# An antibody Fv against the helical surface of SWAP1

The starting design was an antibody Fv that lay across several helices and an adjoining loop of SWAP1, the SUPPRESSOR-OF-WHITE-APRICOT/SURP RNA-binding domain containing protein 1 of Arabidopsis thaliana. All structures and binding outcomes here were computed, and none was measured. Residues are numbered sequentially along each chain.

Target: LPADVAMELNGVLGNLNGTKESIKSAKIWFMQRSPFAPALAEALRDRVFAMDDSDRQMHIVYLANDILFDSLQRRTNLHEFDNEALAFRPILGSMLGRIYHFPQNKEENQSRLEKILQFWASKEVFDQDTISSLEKEMKSGP

Starting design: VH: QVQLQESGPGLVKPSQTLSLTCTVSGYSFTDYYIHWVRQAPGQGLEWMGDINPSGGSTSYNQKFKDRLTISKDTSKNQVVLTMTNMDPVDTATYYCARDLYFGEYYFDYWGHGTLVTVSS VL: DIVMTQTPLSLPVTPGEPASISCRASQSVSSYLAWYQQKPGQAPRLLIYDASNRATGIPPRFSGSGYGTDFTLTINNIESEDAAYYFCQQYDNWPYTFGEGTKVEIK

Computed backbone of the complex, before any changes:
């Protein structure tokens, strides 16, 4: 990940405050850097692991959701994952798992993450086999 | 069943502070943003602001930012709109509405609204 | 602010016939457009989200189309209970803004 893009990402995540406005602004920034999507997705996962505040961790999940929805609307083949879905698939299981097992607000966040997976299934962001695999990865202990 | 209900005074004098409460039920309070939208008689709808009920972060329409506060009481499943220095042009029906905490920005359920008249 | 312009503002209709309502945005809102129905003394009801997706429980005679700046709500086979106020909302940029609404009336 280029140093200037990494610096910009730090600023973007610093402005992420739980409002829908901040999440949408971050998504717009991310989508403008679509060629870096795999490295950016890994950086988002790494940031979730570094955080000790589950509210902030959930904001990154909301950002990932906005990105996946924007890219879904751009998908040219319904039977193939788009660029951003491919970039996020490898890191989502561990990202969600970090939050799923985090002690702060645990029951609330577990419910929210299960609902997000069902939302992705219902909107066909990922196929059902992928959703089932993500759920297993999320619920597995470290 | 999902329910949103606005309550508060129907009449406020000019320069006074309005306080309206949105009480929600039938779903998990922290799963949805709550928005306030108003409609003056014979006019269109106007978005006022919203609150993330999990962390309390707020966004406000710039038009109202100096007068408007949105707050929450999680233990009561309530969101409160407070607006200072009311003027007769603020006469409107005030609605609360919800949207999902992720990925969606439109309002799937609304309250029935409460009319607030600002008059001497 | 993004201005949402609805036409017509009043739409008399005959049951059994189709009707169309136009919503035009002052700049592109992509597909971030919803349609609502509101009857007197009632809460607004979500009809269409993301320009073309029907909300849960909405009859198939309601459909939405459009992208960017021009959007259409179509009501096929108008029924008498469809007499109501209809308005669009953009959610692409803050503040969220609404069309002024279209009053649909039975002739």
């Amino acid at each position: 990940l280029p140093a200037d893009v990494a610096m910009e990402l730090n600023g973007v995540l610093g402005n992420l405050n739980g409002t829908k406005e901040s999440i949408k602004s971050a998504k717009i920034w991310f989508m403008q850097r679509s060629p870096f999507a795999p490295a950016l997705a890994e950086a988002l996962r790494d940031r979730v692991f570094a955080m000790d505040d589950s509210d902030r961790q959930m904001h990154i999940v909301y950002l990932a959701n906005d990105i996946l929805f924007d890219s879904l609307q751009r998908r040219t083949n319904l039977h193939e994952f788009d660029n951003e879905a491919l970039a996020f698939r490898p890191i989502l299981g561990s990202m969600l798992g970090r939050i799923y097992h985090f002690p702060q607000n645990k029951e609330e966040n577990q419910s929210r993450l299960e609902k997000i997976l069902q939302f992705w299934a219902s909107k066909e962001v990922f196929d059902q086999d992928t959703i089932s695999s993500l759920e297993k990865e999320m619920k597995s202990g470290p | 069943q999902v329910q949103l209900q606005e309550s508060g005074p129907g009449l406020v004098k000019p320069s006074q502070t309005l306080s309206l409460t949105c009480t929600v039920s039938g779903y998990s309070f922290t799963d949805y943003y709550i928005h306030w939208v108003r409609q003056a008689p014979g006019q269109g709808l106007e978005w006022m602001g919203d609150i993330n009920p999990s962390g309390g972060s707020t966004s406000y329409n710039q038009k109202f930012k100096d007068r408007l506060t949105i707050s929450k009481d999680t233990s009561k499943n309530q969101v409160v709109l407070t607006m200072t220095n009311m003027d007769p042009v603020d006469t409107a029906t005030y609605y609360c509405a919800r949207d999902l905490y992720f990925g969606e920005y439109y309002f799937d359920y609304w309250g029935h609204g409460t009319l607030v008249t600002v008059s001497s | 602010d993004i201005v949402m312009t609805q036409t017509p503002l009043s739409l008399p209709v005959t049951p059994g016939e189709p009707a169309s309502i136009s919503c035009r945005a002052s700049q592109s809102v992509s597909s971030y457009l919803a349609w609502y129905q509101q009857k007197p003394g009632q809460a607004p009801r979500l009809l269409i989200y993301d320009a073309s997706n029907r909300a849960t429980g909405i009859p198939p005679r309601f459909s939405g189309s459009g992208y960017g700046t021009d959007f259409t709500l179509t009501i096929n086979n108008i029924e008498s209970e469809d007499a109501a106020y209809y308005f669009c909302q953009q959610y692409d940029n803050w503040p969220y803004t609404f069309g002024e609404g279209t009053k649909v009336e039975i002739k």

CDR-H3 occupied the centre. VH Asp99 formed a salt bridge with target Lys20, which was flanked by VH Tyr33 and Tyr105, while VH Phe102 rested among target Tyr62, Ile116 and Phe119. To one side, CDR-H1 and CDR-H2 reached target Arg112 and the loop around Gly18. To the other, CDR-L3 met target Lys24.

## The central lysine and its surroundings

Trial 1 changed VH aspartate 50 to serine and VH aspartate 99 to glutamate, and gave a poorer predicted binder. Neither residue at VH 50 touched the target consistently. VH Glu99 kept the salt bridge to target Lys20, but VH Glu104 lost its own to Lys123. The longer acid may have shifted CDR-H3, although it was not tested alone. The starting Fv remained the working design.

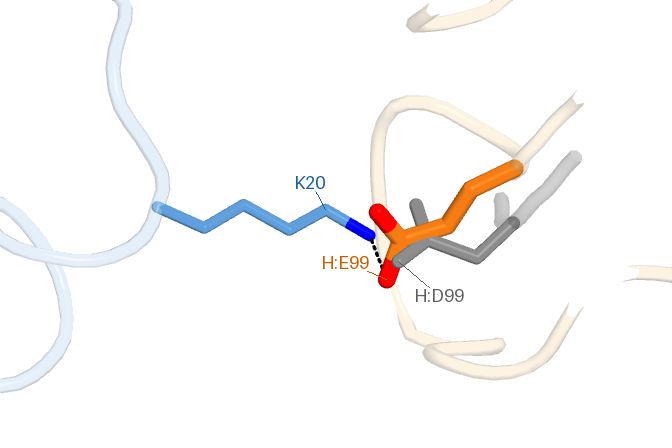
VH aspartate 99 to glutamate beside target Lys20, with the old side chain gray, the new one orange and the target blue. The close-ups each come from a single predicted structure, whose polar contacts are dashed; a bond that most other predictions lack is treated as absent in the text.

Trial 2 paired VH aspartate 50 to serine with VH tyrosine 101 to histidine, leaving predicted binding about the same. The smaller, polar ring still leaned on target Tyr62 and added a hydrogen bond to it. Elsewhere, a bond to target Glu21 appeared while links to Arg112 and Lys123 disappeared, so gains and losses may have cancelled. Neither mutation was kept.

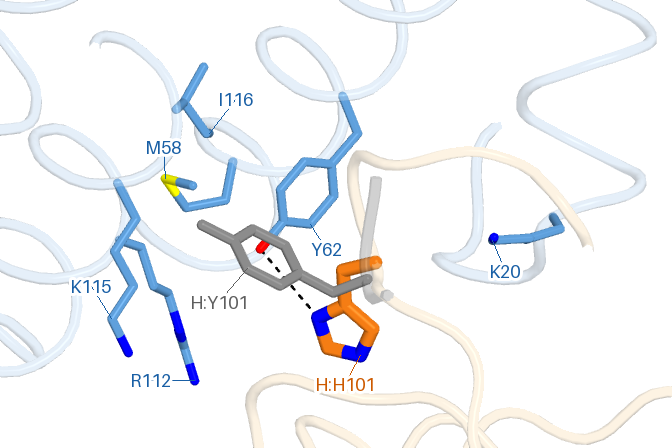
VH tyrosine 101 to histidine, near target Tyr62, Arg112 and Ile116.

In trial 3, VH aspartate 50 to serine and VL asparagine 93 to aspartate made no appreciable predicted difference and were set aside. Both side chains at VL 93 only grazed target Lys24, and the added negative charge formed no salt bridge.

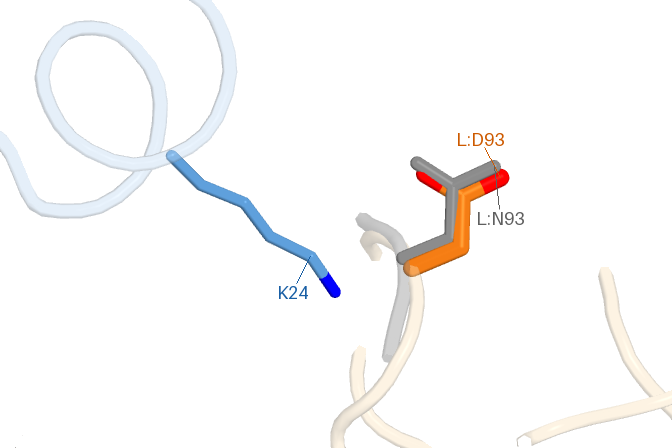
VL asparagine 93 to aspartate, near target Lys24.

Trial 4 combined VH aspartate 50 to serine with VH glutamate 104 to glutamine, and predicted binding held level. The neutral amide gave up the salt bridge to target Lys123 and the contact with Phe119, while the backbone hydrogen bond to Lys20 survived. That salt bridge therefore seemed dispensable, making its loss a weak explanation for trial 1. The pair was not adopted.

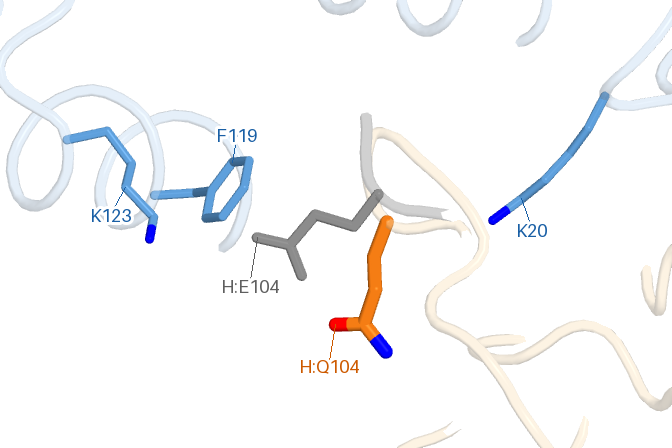
VH glutamate 104 to glutamine, with target Lys20, Phe119 and Lys123.

Trial 5, VH aspartate 50 to serine with VH tyrosine 101 to phenylalanine, was predicted to improve binding. The tyrosine had rested only on target Tyr62, whereas phenylalanine also reached Arg112, Lys115 and Ile116. Without its hydroxyl, the ring probably settled more easily against the isoleucine and the hydrocarbon stems of the basic residues. VH Ser50 still lacked a stable contact and had accompanied no earlier gain, so phenylalanine was the likelier cause. Both mutations entered the working design.

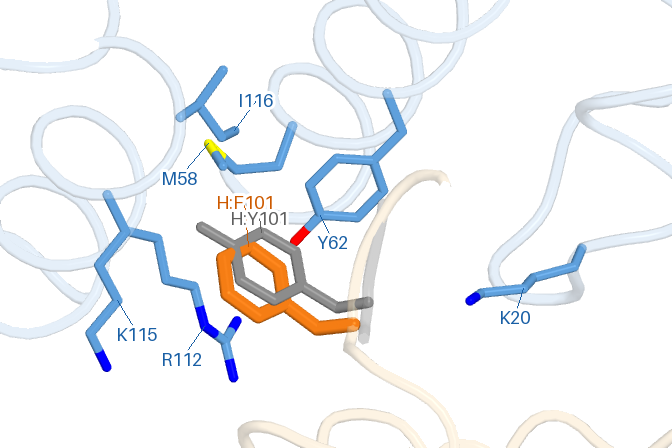
VH tyrosine 101 to phenylalanine, among target Tyr62, Arg112, Lys115 and Ile116.

## The target loop and the VL flank

Trial 6 changed VH asparagine 52 to aspartate, VH serine 57 to aspartate and VL aspartate 92 to glutamate, producing a better predicted binder. VH 52 lost its hydrogen bond to the backbone of target Gly18, but VH Asp57 made one and extended its contact to Asn17. A carboxylate is a good acceptor for an exposed backbone amide, which may have suited this loop. VL Glu92 preserved the bonds to target Lys24. All three were carried forward, with their separate contributions unresolved.

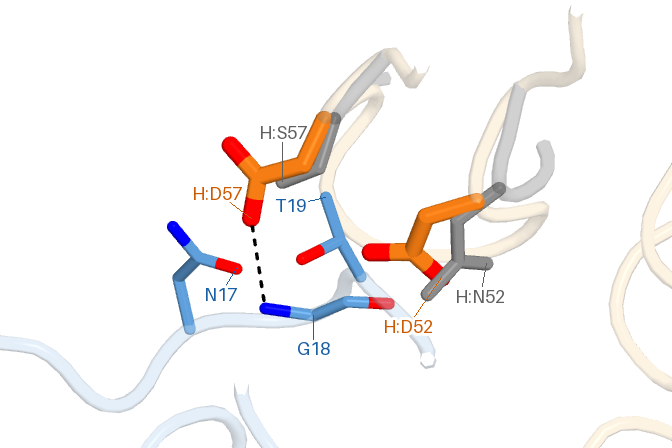
VH serine 57 to aspartate and asparagine 52 to aspartate, beside target Asn17, Gly18 and Thr19.

VL tryptophan 94 to phenylalanine, in trial 7, left predicted binding essentially unchanged. The smaller ring covered the same target residues, Lys20, Glu21 and Lys24. New contacts formed elsewhere with target Thr19, Asp66 and Phe69, perhaps offset by the loss of the VL Glu92 salt bridge. Tryptophan stayed in the working design.

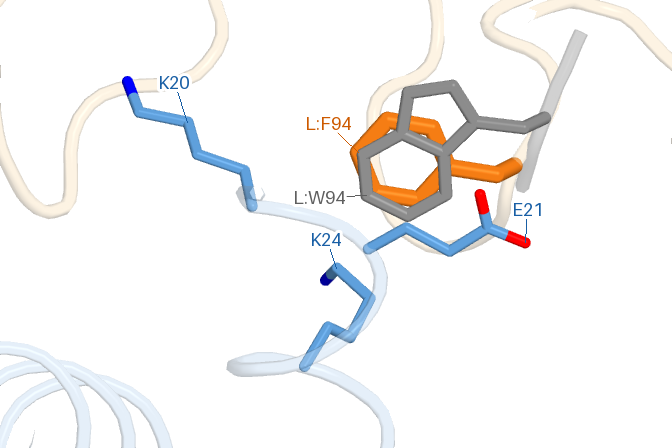
VL tryptophan 94 to phenylalanine, against target Lys20, Glu21 and Lys24.

Trial 8 introduced VH phenylalanine 101 to tyrosine, VH glutamate 104 to glutamine and VL glutamate 92 to aspartate, with a neutral predicted result. This time tyrosine retained the phenylalanine's contacts and hydrogen-bonded to the backbone of target Arg112, suggesting that the hydroxyl could be accommodated. The other two positions kept their bonds, and none of the mutations was retained.

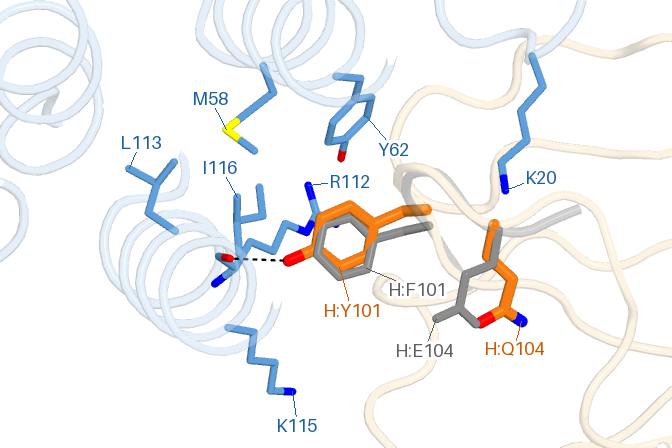
VH phenylalanine 101 to tyrosine and glutamate 104 to glutamine, with target Lys20, Tyr62, Arg112 and Ile116.

In trial 9, VH aspartate 52 to asparagine, VH phenylalanine 101 to tyrosine and VL glutamate 92 to aspartate gave a comparable predicted binder. Tyrosine drew back to target Tyr62 alone, while VH Asn52 recovered its bond to Gly18 and VH Thr30 regained one to Arg112. These bonds may have compensated for the reduced packing. Either acid at VL 92 paired with target Lys24, and the working design stood.

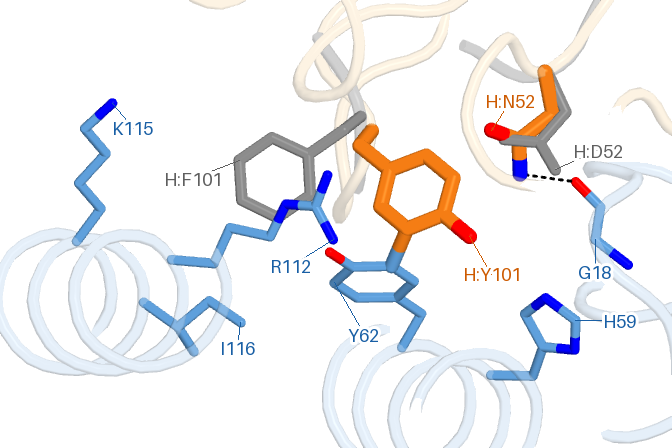
VH phenylalanine 101 to tyrosine and aspartate 52 to asparagine, with target Gly18, Tyr62 and Arg112.

Trial 10 changed the framework residue VL tyrosine 49 to aspartate, with little effect on predicted binding. A hydrogen bond to target Lys123 became a salt bridge, and VL Asp50 also paired with that lysine. As in trial 4, charge pairing here seemed to matter little, possibly because water competed for it. The mutation was dropped.

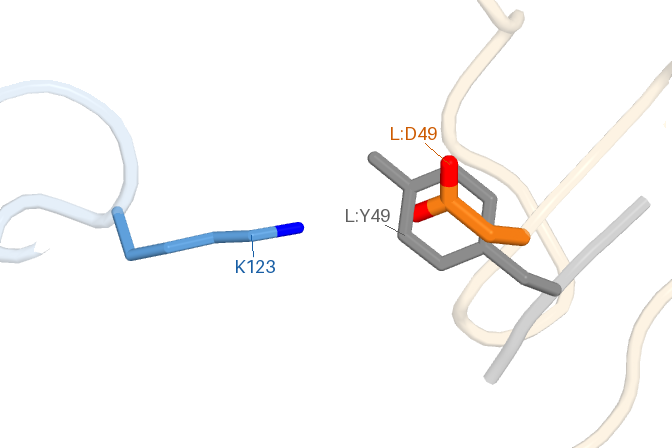
VL tyrosine 49 to aspartate, beside target Lys123.

## The CDR-H2 edge and CDR-L3

Trial 11 combined VH serine 54 to arginine, VH aspartate 57 to glutamine and VL tryptophan 94 to phenylalanine, and was predicted neither to improve nor to impair binding. Where serine had only brushed the target, arginine formed salt bridges with Asp55 and Glu108. VH Gln57 stayed against the target loop but lost the hydrogen bond to Gly18. VL Phe94 kept the tryptophan's contacts, while VL Glu92 again lost its salt bridge. The set was not kept.

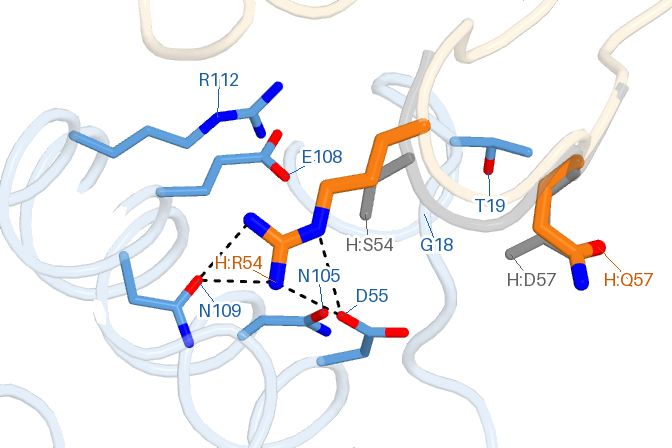
VH serine 54 to arginine and aspartate 57 to glutamine, with target Gly18, Asp55, Glu108 and Asn109.

Trial 12 tested VH serine 54 to arginine alone and yielded a better predicted binder. The long, positive side chain bridged target Asp55 and Glu108 and hydrogen-bonded to target Ser54 and Asn109. These interactions apparently outweighed the nearby positive charge of target Arg112, and the result implied that the companion mutations in trial 11 had masked the benefit. Arginine joined the working design.

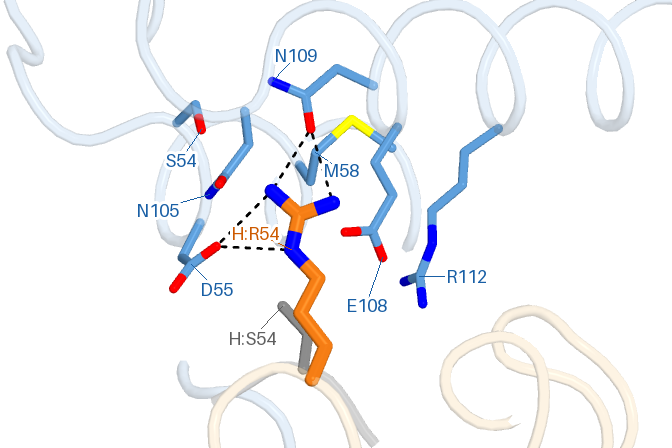
VH serine 54 to arginine, among target Ser54, Asp55, Glu108, Asn109 and Arg112.

In trial 13, VH arginine 54 to serine, VH phenylalanine 101 to tyrosine and VL serine 30 to aspartate were predicted to impair binding and were discarded. Serine forfeited the bridges to target Asp55 and Glu108, tyrosine lost contact with Lys115 and Ile116, and VL 30 had no regular partner either way. Given trial 12, removing the arginine probably accounted for much of the decline.

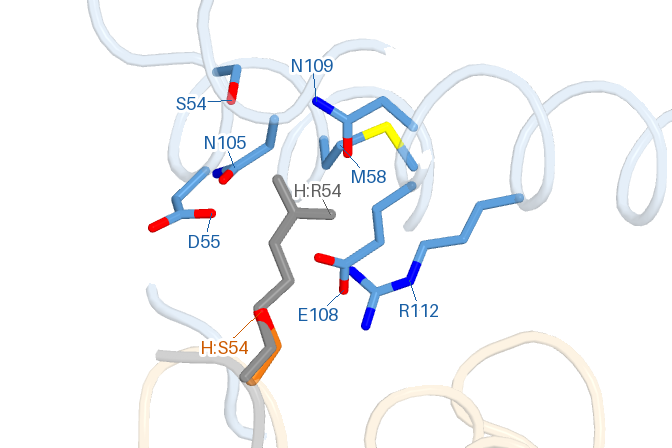
VH arginine 54 to serine, near target Asp55, Glu108 and Arg112.

Trial 14 returned to VL tryptophan 94 to phenylalanine, which was now predicted to improve binding and was kept. The ring again lay against target Lys20, Glu21 and Lys24. Elsewhere, VH Asp57, Ser59 and Tyr105 gained packing against target Asn17, Thr19 and Asp66, respectively, while VH Arg54 and Glu104 lost some contacts. The smaller ring may have let the Fv settle differently, but similar gains appeared in trial 7, so the contacts did not fully explain the different outcome.

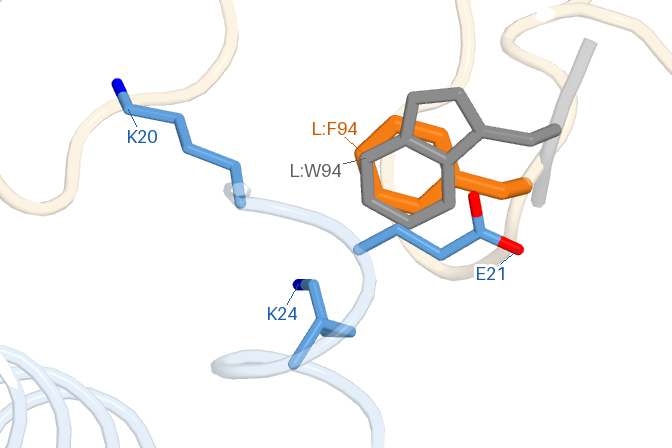
VL tryptophan 94 to phenylalanine, with target Lys20, Glu21 and Lys24.

## The whole interface

The design from trial 14 was the best overall, a far better predicted binder than the start, with a confidently modelled interface. It carried VH Ser50, Asp52, Arg54, Asp57 and Phe101, together with VL Glu92 and Phe94.

Final design: VH: QVQLQESGPGLVKPSQTLSLTCTVSGYSFTDYYIHWVRQAPGQGLEWMGSIDPRGGDTSYNQKFKDRLTISKDTSKNQVVLTMTNMDPVDTATYYCARDLFFGEYYFDYWGHGTLVTVSS VL: DIVMTQTPLSLPVTPGEPASISCRASQSVSSYLAWYQQKPGQAPRLLIYDASNRATGIPPRFSGSGYGTDFTLTINNIESEDAAYYFCQQYENFPYTFGEGTKVEIK

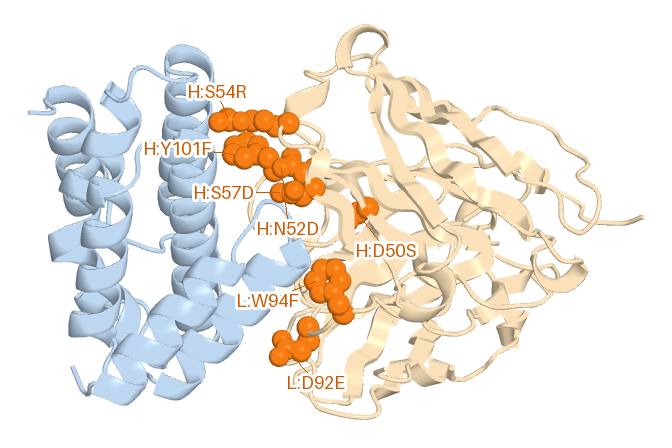
The final complex, with the target pale blue, the binder pale orange and the side chains that differ from the start as orange spheres.

At the centre, the predictions favored aromatic rings at VH 101 and 102 against target Tyr62 and Ile116. Phenylalanine appeared preferable at VH 101, although tyrosine was tolerated in some combinations. Target Lys20 was held by a short acid at VH 99 and by rings at VH 33, VH 105 and VL 94, where phenylalanine's advantage depended on the rest of the design.

At the edge, they favored arginine at VH 54 for target Asp55 and Glu108, and aspartate at VH 57 for the Gly18 backbone. The trial 11 variant differed from the final design only by glutamine at VH 57, marking that substitution as one to avoid. Lengthening VH Asp99 was also suspect, while extra acids facing target Lys24 or Lys123 offered no predicted gain.